Target, a CBS domain-containing protein from Nitrospirota (possibly one domain of it): MREQALRGTAMRKNDLKMGAKPLRQTTALDLMERAVVFFKKETKCDAILSCMVNGNFGSVPVVDDEMRLIGIVSEYDLLDALLTGVDVTNLSAEEIMKHPHAVSIDCPALEIGRFIQQNHLIRLPVVDRDNRLVGMVARRDLLNGYLEELLGPSCF
Starting binder, a minibinder of 67 residues: QSLKELYERRKRNFERLKSFPDSFYVYDSSDNDEEGDPYSKELVQKFLDKQEKKLEELKELYLASEQ

Predicted structure:
Amino acid sequence: MREQALRGTAMRKNDLKMGAKPLRQTTALDLMERAVVFFKKETKCDAILSCMVNGNFGSVPVVDDEMRLIGIVSEYDLLDALLTGVDVTNLSAEEIMKHPHAVSIDCPALEIGRFIQQNHLIRLPVVDRDNRLVGMVARRDLLNGYLEELLGPSCF
Amino acid sequence: QSLKELYERRKRNFERLKSFPDSFYVYDSSDNDEEGDPYSKELVQKFLDKQEKKLEELKELYLASEQ
């Protein structure tokens, strides 16, 4: 009786959520947050702190003039600077950033998960083949995808 | 801390964020903006508008608590 309303454009009940695919068939492109806040290398730490505190970001990527990923600034690094007596108020992003871990847009979801776990990360940048920033993937995005797989119905 | 003090602190943080207009960017890789300027001021302005809306909501809570 049902399914008659679906014969038109051959559109089945498509998976309505990002995680409707099994995780082993998803990639960074499927999981990533596409609206990403980022800094340029010359951004000053006063602005960095204000942005991260007001925007509630745990980490923010740093790029060059061509959108290539060159670093990451985290609350961890800012706290470390505070606790070791480094005055960061006049430093720039390039002076406080760390080497970025990143994954490609094609990176399989389970590989991302292993990388996040092995490196104790909360989130990491996603880059294209030219190392340009295109998104961020959080540990939570992987777990949300897993939850969707467990609870979401497949099309018959 | 009172809601007034919280509001005043968040307002200062927001004004500081606005005073560094080149301090951050927002990139959106969605299909509608893929060919667009990665340094688009529209996305930065959308982010700032959202933060301002949160500030107005907090102000309303503070003013309600004063009645």

The site on the target is mixed. One helix offers Asp46, Ala47, Ser50, Cys51, Val53, Asn54 and Gly55. Strands offer Val36, Val37, Phe38, Phe39, Lys40 and Val134, and the loops around them add Arg34, Ala35, Thr43, Phe57, Asp65, Met67 and Leu133. So there are greasy patches, exposed strand backbone, and a few charges of both signs. Every structure and every binding effect described here is a computer prediction; nothing was measured in a laboratory.

The model cannot place the starting binder on the target with confidence, so its contacts are unknown. Each variant below is compared with the running best, and its swaps are kept only if it is predicted to do better.

The first variant makes two swaps in the binder: Tyr25→Arg, in its first strand, and Tyr39→Ile, in a loop. It is expected to be a weaker binder, so neither swap is kept. Neither version has a trustworthy placement, so the contacts cannot say why. Both swaps remove an aromatic ring, and Tyr25→Arg also adds a positive charge.

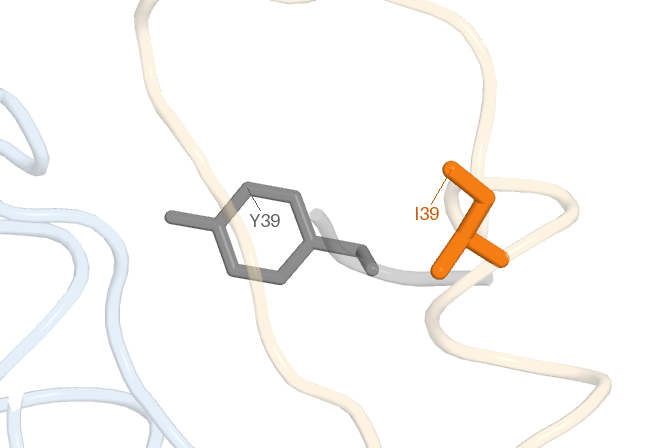
Close-up of Tyr39→Ile, with the old side chain in gray and the new one in orange, the old binder laid onto the new pose; no target residue is close enough to be drawn. Throughout, dashed lines are the polar contacts of just the one model drawn; only those that persist from model to model count as bonds in the text.

Next come Asn13→Gln in the binder's first helix, and Phe47→Trp and Leu61→Glu in its second. The result is a predicted gain, and all three swaps are carried forward. The binder now has a confident placement. Trp47 lies against the target's Val37, Cys51, Gly55 and Phe57, and the backbone of Gln13 hydrogen-bonds to Asn54. Glu61 has no steady contact. Trp47's broad aromatic surface probably suits this greasy patch, though the three swaps were not separated.

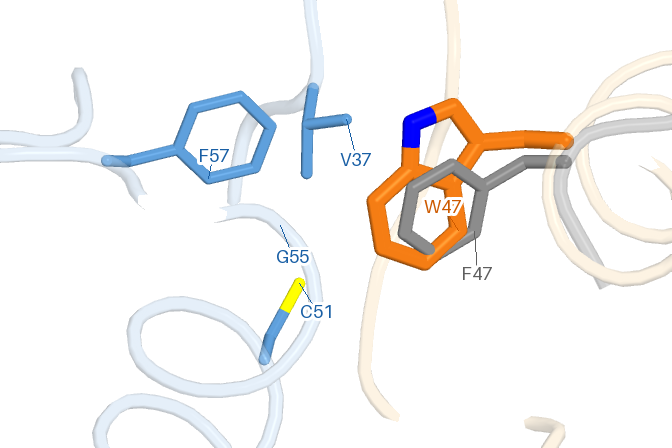
Close-up of Phe47→Trp beside the target's Val37, Cys51, Gly55 and Phe57.

The next variant combines Phe20→Leu and Ser23→Asp, both in a binder loop, with Trp47→Phe in the second helix. The modelled interaction gets weaker, and the running best stands. Phe20 had rested on the target's Asp46, Ala47 and Ser50; Leu20 reaches Ser50 and Cys51 instead. Asp23 loses the backbone hydrogen bond that Ser23 made to Thr43, and touches Ala47. Phe47 keeps Val37 and Phe57 but gives up Cys51 and Gly55, as might be expected of a smaller ring.

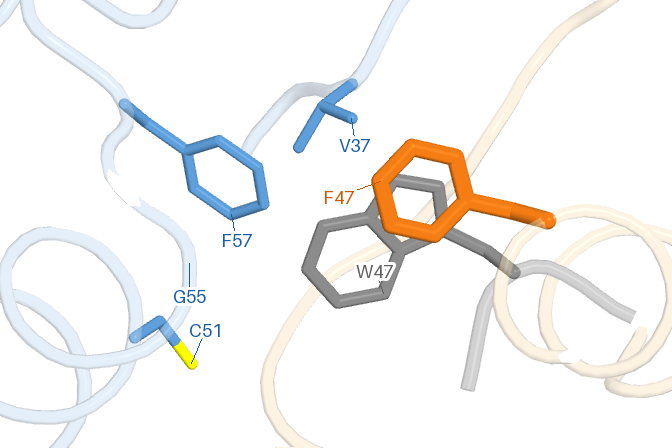
Close-up of Trp47→Phe beside the target's Val37, Cys51, Gly55 and Phe57.

Now Leu17→Tyr in the first helix, Val26→Phe in the first strand and Trp47→Tyr in the second helix are tried together. This is a large predicted loss, and none of them is kept. In the running best, Leu17 sits against the target's Ser50, Cys51 and Asn54, and its backbone hydrogen-bonds to Ser50. Val26 only grazes Val36, Val37 and Phe38. The variant has no reliable placement. A bulky ring may not fit where Leu17 sits, but the other two swaps could share the blame.

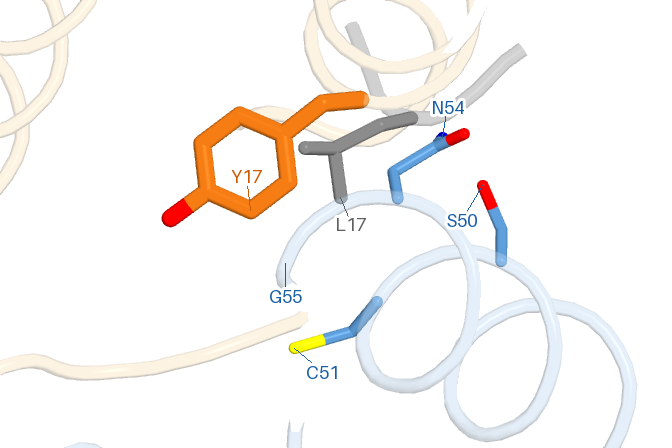
Close-up of Leu17→Tyr beside the target's Ser50, Cys51, Asn54 and Gly55.

The following variant carries Arg16→Lys in the first helix, Tyr27→Trp in the first strand and Trp47→Phe in the second helix. It is predicted to bind less well than the running best, which stays unchanged. Arg16 had formed a salt bridge with the target's Asp46. Tyr27 had paired backbone to backbone with Val36 while covering Phe38 and Met67. The model gives no dependable contacts for the replacements. Trp may be too large for Tyr27's place, but this variant cannot isolate that.

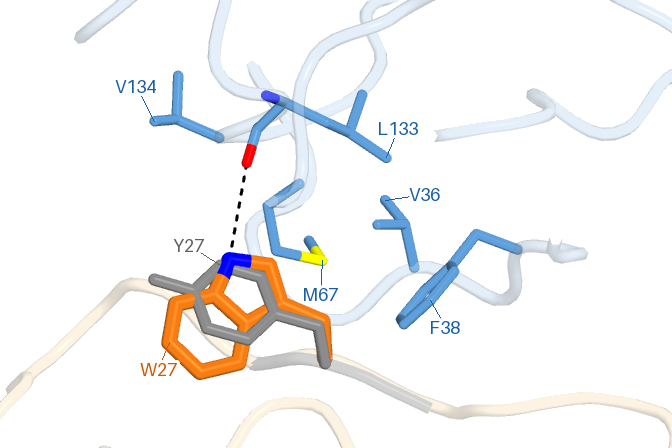
Close-up of Tyr27→Trp beside the target's Val36, Phe38, Met67, Leu133 and Val134.

Tyr27→Leu in the first strand is then joined by Ser29→Glu in the loop after it and Gln51→Tyr in the second helix. The combination is predicted to be very harmful, and it is dropped. At stake are Tyr27's strand pairing and its cover over Phe38 and Met67. Ser29 also pairs with Arg34 through its backbone, while its side chain hydrogen-bonds to the backbone of Val134. Gln51 merely brushes Asn54 and Gly55. No contact can be read with confidence in the variant. Leu27 lacks the aromatic ring, which may matter, but three swaps changed at once.

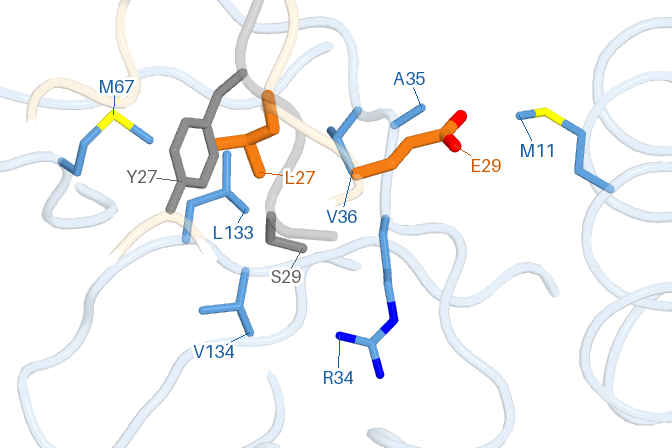
Close-up of Tyr27→Leu and Ser29→Glu beside the target's Met11, Arg34, Ala35, Val36, Met67, Leu133 and Val134.

Two first-helix swaps follow: Arg9→Met and Arg16→Lys. This variant is expected to be a stronger binder, and both swaps join the running best. The contacts do not account for it. Position 9 has no steady contact before or after. Lys16 gives up the salt bridge with the target's Asp46 and lightly touches Ser50, while Trp47 loses Val37 and Cys51. Lys16 does keep the positive charge near Asp46.

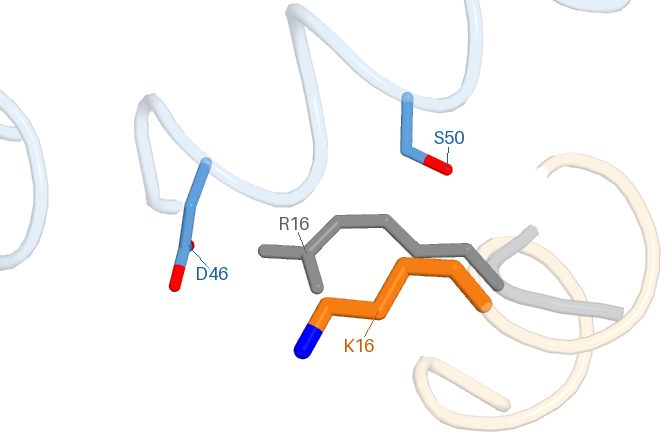
Close-up of Arg16→Lys beside the target's Asp46 and Ser50.

The next pair is Tyr25→Glu in the first strand and Ser29→Val in the loop that follows. The modelled interaction gets much weaker, so both are rejected. Tyr25 had paired backbone to backbone with the target's Phe38 and laid its ring over Phe38 and Lys40. Ser29 had its bonds to Arg34 and Val134. The variant's placement is uncertain. Glu25 offers no ring to Phe38, and Val29 has no polar group to hydrogen-bond with, so either swap could contribute.

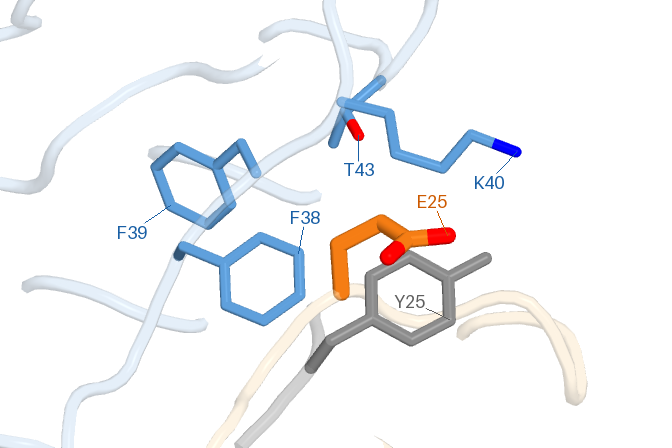
Close-up of Tyr25→Glu, the variant laid onto the earlier design's pose, beside the target's Phe38, Phe39, Lys40 and Thr43.

A single swap comes next: Glu35→Asn, in a binder loop. It is predicted to be harmless, with no real change, and it is not carried forward. Neither side chain has a steady contact with the target, which fits the flat result. Trp47 regains Val37 in this model, without any predicted benefit.

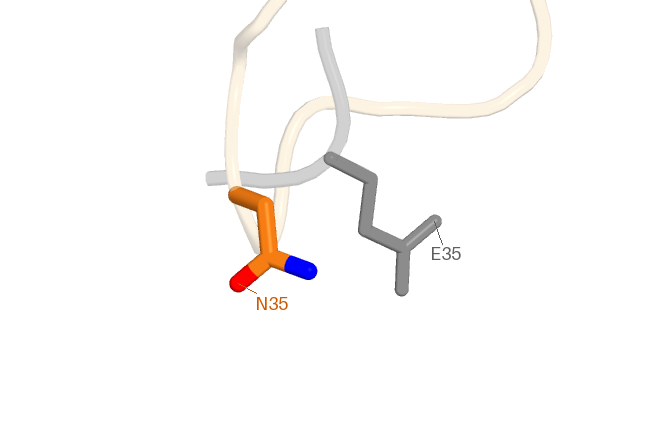
Close-up of Glu35→Asn; no target residue is close enough to be drawn.

Phe20→Trp, in the loop after the first helix, is paired with Trp47→Phe in the second helix. A large predicted loss follows, and the running best is kept. Phe20 had covered the target's Asp46, Ala47 and Ser50, and Trp47 had covered Gly55 and Phe57. The model is not sure of either replacement's position. Trp20 may be too big for its spot and Phe47 too small for its own, but the two effects are not separated.

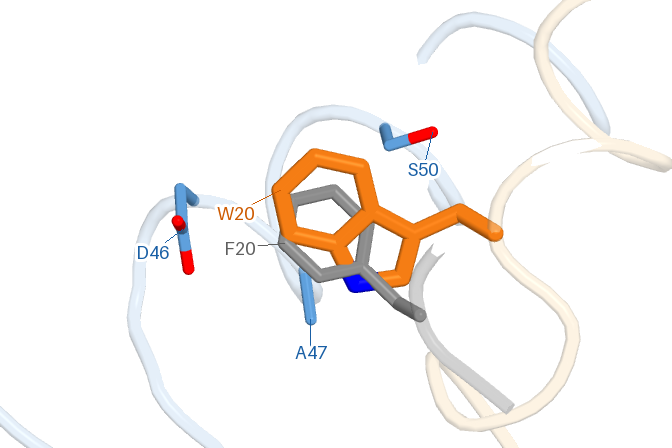
Close-up of Phe20→Trp beside the target's Asp46, Ala47 and Ser50.

Leu17→Phe in the first helix now goes with Tyr27→Leu in the first strand. Together they are predicted to be very harmful, and neither is kept. Leu17 had met the target's Ser50, Cys51 and Asn54, and Tyr27 had met Val36, Phe38 and Met67. Those contacts can no longer be relied on. The pattern fits a size limit at position 17 and a need for an aromatic ring at 27, though this pair cannot tell them apart.

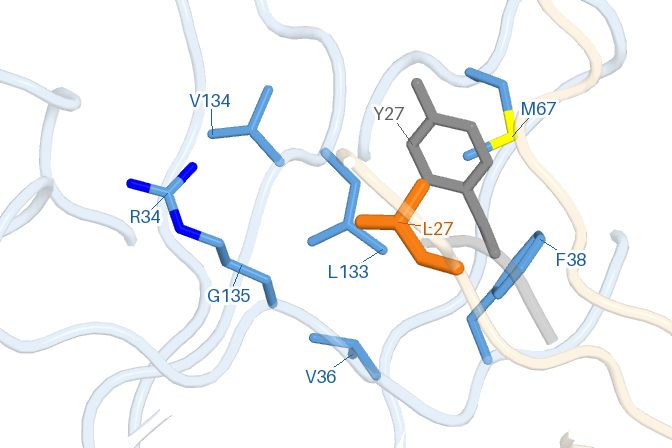
Close-up of Tyr27→Leu beside the target's Arg34, Val36, Phe38, Met67, Leu133, Val134 and Gly135.

Leu43→Ser, in the second helix, is tested alone. It brings a predicted gain and becomes part of the running best. Position 43 has no steady contact in either version, so any effect is indirect. Elsewhere, Tyr39 reaches the target's Met67 and Trp47 regains Val37, while Phe14 loses a backbone hydrogen bond to Asn54 and Ser30 loses Arg34. These mixed changes do not explain the result.

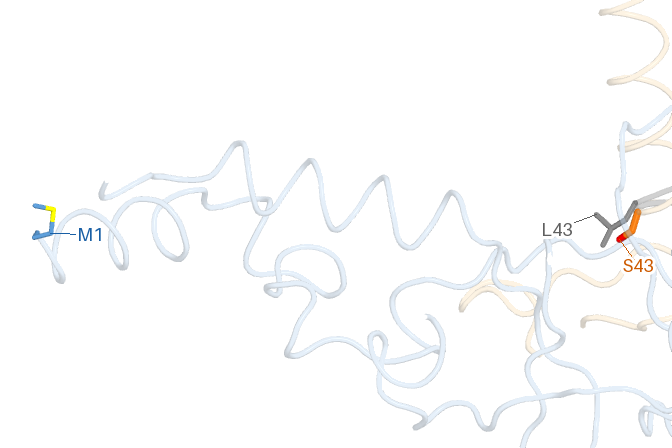
Close-up of Leu43→Ser beside the target's Met1.

Three loop swaps arrive together: Ser29→Glu, Asp33→Asn and Asp37→Leu. The variant is expected to bind more strongly, and all three are carried forward. Glu29 trades Ser29's bonds to Arg34 and Val134 for a salt bridge with Arg34, a natural match of opposite charges. Leu37 lightly touches Asp65 and Met67, where Asp37 had no steady contact, and Asn33 has none. Tyr39 gains a hydrogen bond to Lys40 but loses those to the backbones of Asp64 and Asp65. Which swap matters most is unknown.

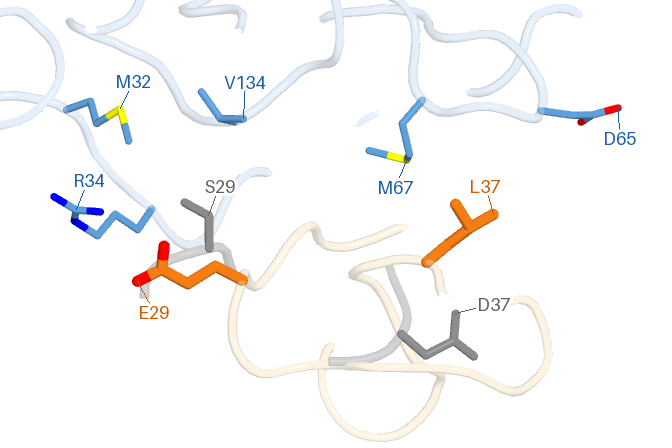
Close-up of Ser29→Glu and Asp37→Leu beside the target's Met32, Arg34, Asp65, Met67 and Val134.

Asp22→Asn and Glu35→Asn, both in binder loops, come as a pair. The modelled interaction gets weaker, and both are left out. Neither position has a steady contact before or after. Phe24 even gains Val37, and Val26 gains Ala35, so the contacts do not explain the loss. Glu35→Asn alone was neutral on an earlier running best, which casts more suspicion on Asp22→Asn without proving it.

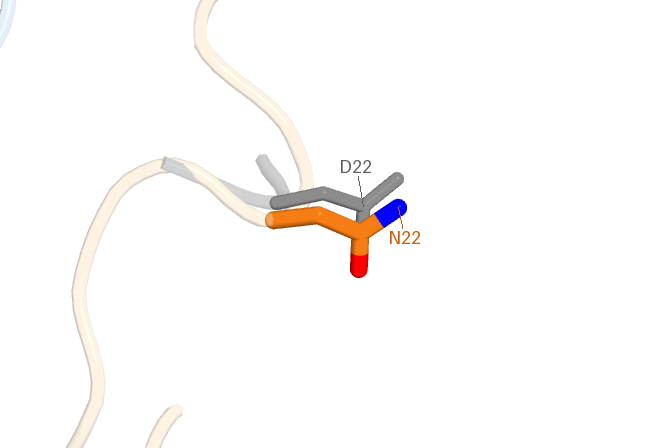
Close-up of Asp22→Asn; no target residue is close enough to be drawn.

Asp22→Asn returns with Ser19→Thr in the first helix and Lys41→Asp in the second. This is again a predicted loss, and the running best does not change. None of the three positions has a steady contact in either version, so the model offers no direct cause.

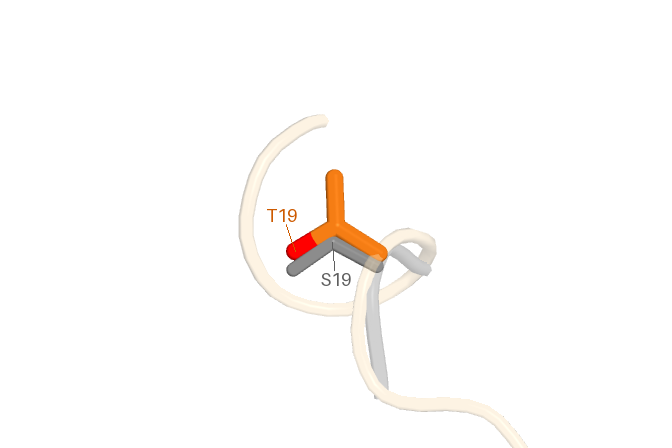
Close-up of Ser19→Thr; no target residue is close enough to be drawn.

Ser23→Asp, in the loop before the first strand, is now tried by itself. It is predicted to be harmful and is not kept. The backbone hydrogen bond to the target's Thr43 survives, and Asp23 even gains contact with Ala47. The new negative charge may be unwelcome so near the target's own Asp46.

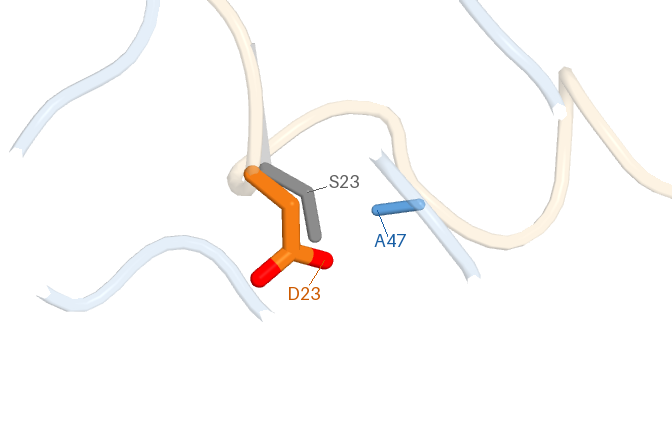
Close-up of Ser23→Asp beside the target's Ala47.

The same Ser23→Asp is next combined with Lys53→Ala and Lys54→Arg in the second helix. The predicted loss is large, and the variant is set aside. Asp23 still holds Thr43 through its backbone. Since Ser23→Asp alone cost less on the same running best, the lysine swaps seem to add to the harm. Neither position has a steady contact, so the reason is unclear.

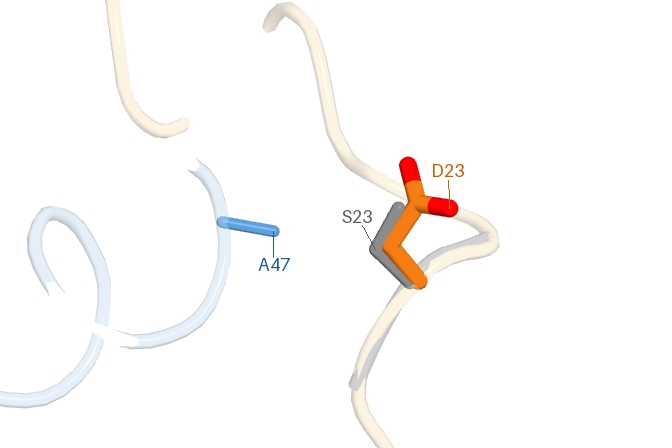
Close-up of Ser23→Asp, made alongside Lys53→Ala and Lys54→Arg, beside the target's Ala47.

Another variant brings Lys16→Phe in the first helix, Leu37→Lys in a loop and Gln51→Arg in the second helix. It is expected to be a much weaker binder, and the running best stands. All three original side chains touch the target only lightly: Lys16 at Ser50, Leu37 at Asp65 and Met67, Gln51 at Asn54 and Gly55. The variant has no confident placement. Phe16 gives up the positive charge near Asp46, one possible factor among three.

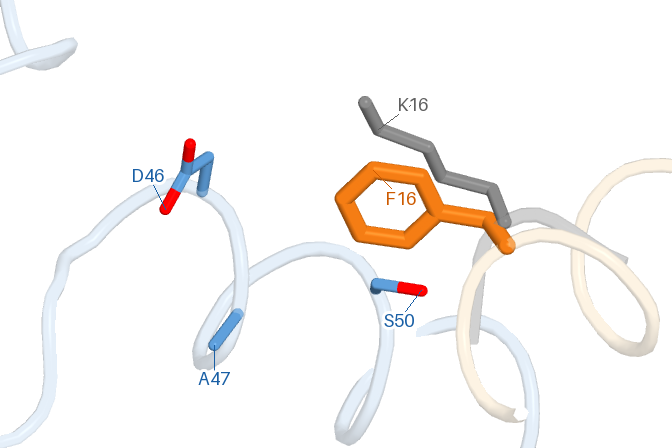
Close-up of Lys16→Phe, the variant laid onto the earlier design's pose, beside the target's Asp46, Ala47 and Ser50.

That was the last variant. The overall best is the running best from the variant with Ser29→Glu, Asp33→Asn and Asp37→Leu, which also carries Asn13→Gln, Phe47→Trp, Leu61→Glu, Arg9→Met, Arg16→Lys and Leu43→Ser. It is predicted to bind far better than the starting design, with a confident interface.
Final binder: QSLKELYEMRKRQFEKLKSFPDSFYVYDESDNNEEGLPYSKESVQKWLDKQEKKLEELKEEYLASEQ

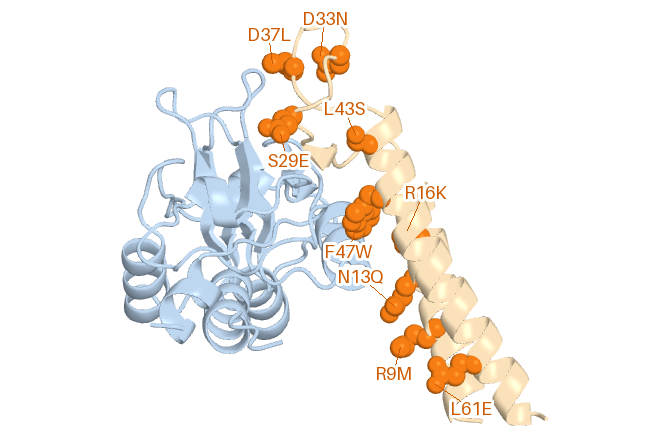
The whole final complex, with the target in pale blue, the binder in pale orange, and the side chains that differ from the start as orange spheres.

What does this target want from a binder? The predictions favor a strand that pairs with the target's Val36 and Phe38 and carries tyrosines at 25 and 27. Arg or Glu at 25, and Trp or Leu at 27, appeared only in weaker variants, always with other swaps. Against the target's helix, they favor a medium-sized greasy residue at 17, where Tyr and Phe fared badly in company, and Phe at 20, where Leu and Trp did. At 47 they favor the broad ring of Trp over Val37, Gly55 and Phe57; going back to Phe, or to Tyr, never helped, though it was never tried alone.

Charge needs matching. Glu29 suits Arg34, although the same swap also appeared in a failed combination. A positive residue at 16 seems sensible near Asp46, and Lys is enough. Position 23 is best left as Ser, since Asp there is predicted to be harmful even alone. A greasy residue at 37 may help near Met67, but that rests on combined swaps.

Finally, positions without contacts are not all free to change. Leu43→Ser is predicted to help and Glu35→Asn to do nothing, while variants with Asp22→Asn or with changes at Lys53 and Lys54 lost ground for reasons the contacts do not show.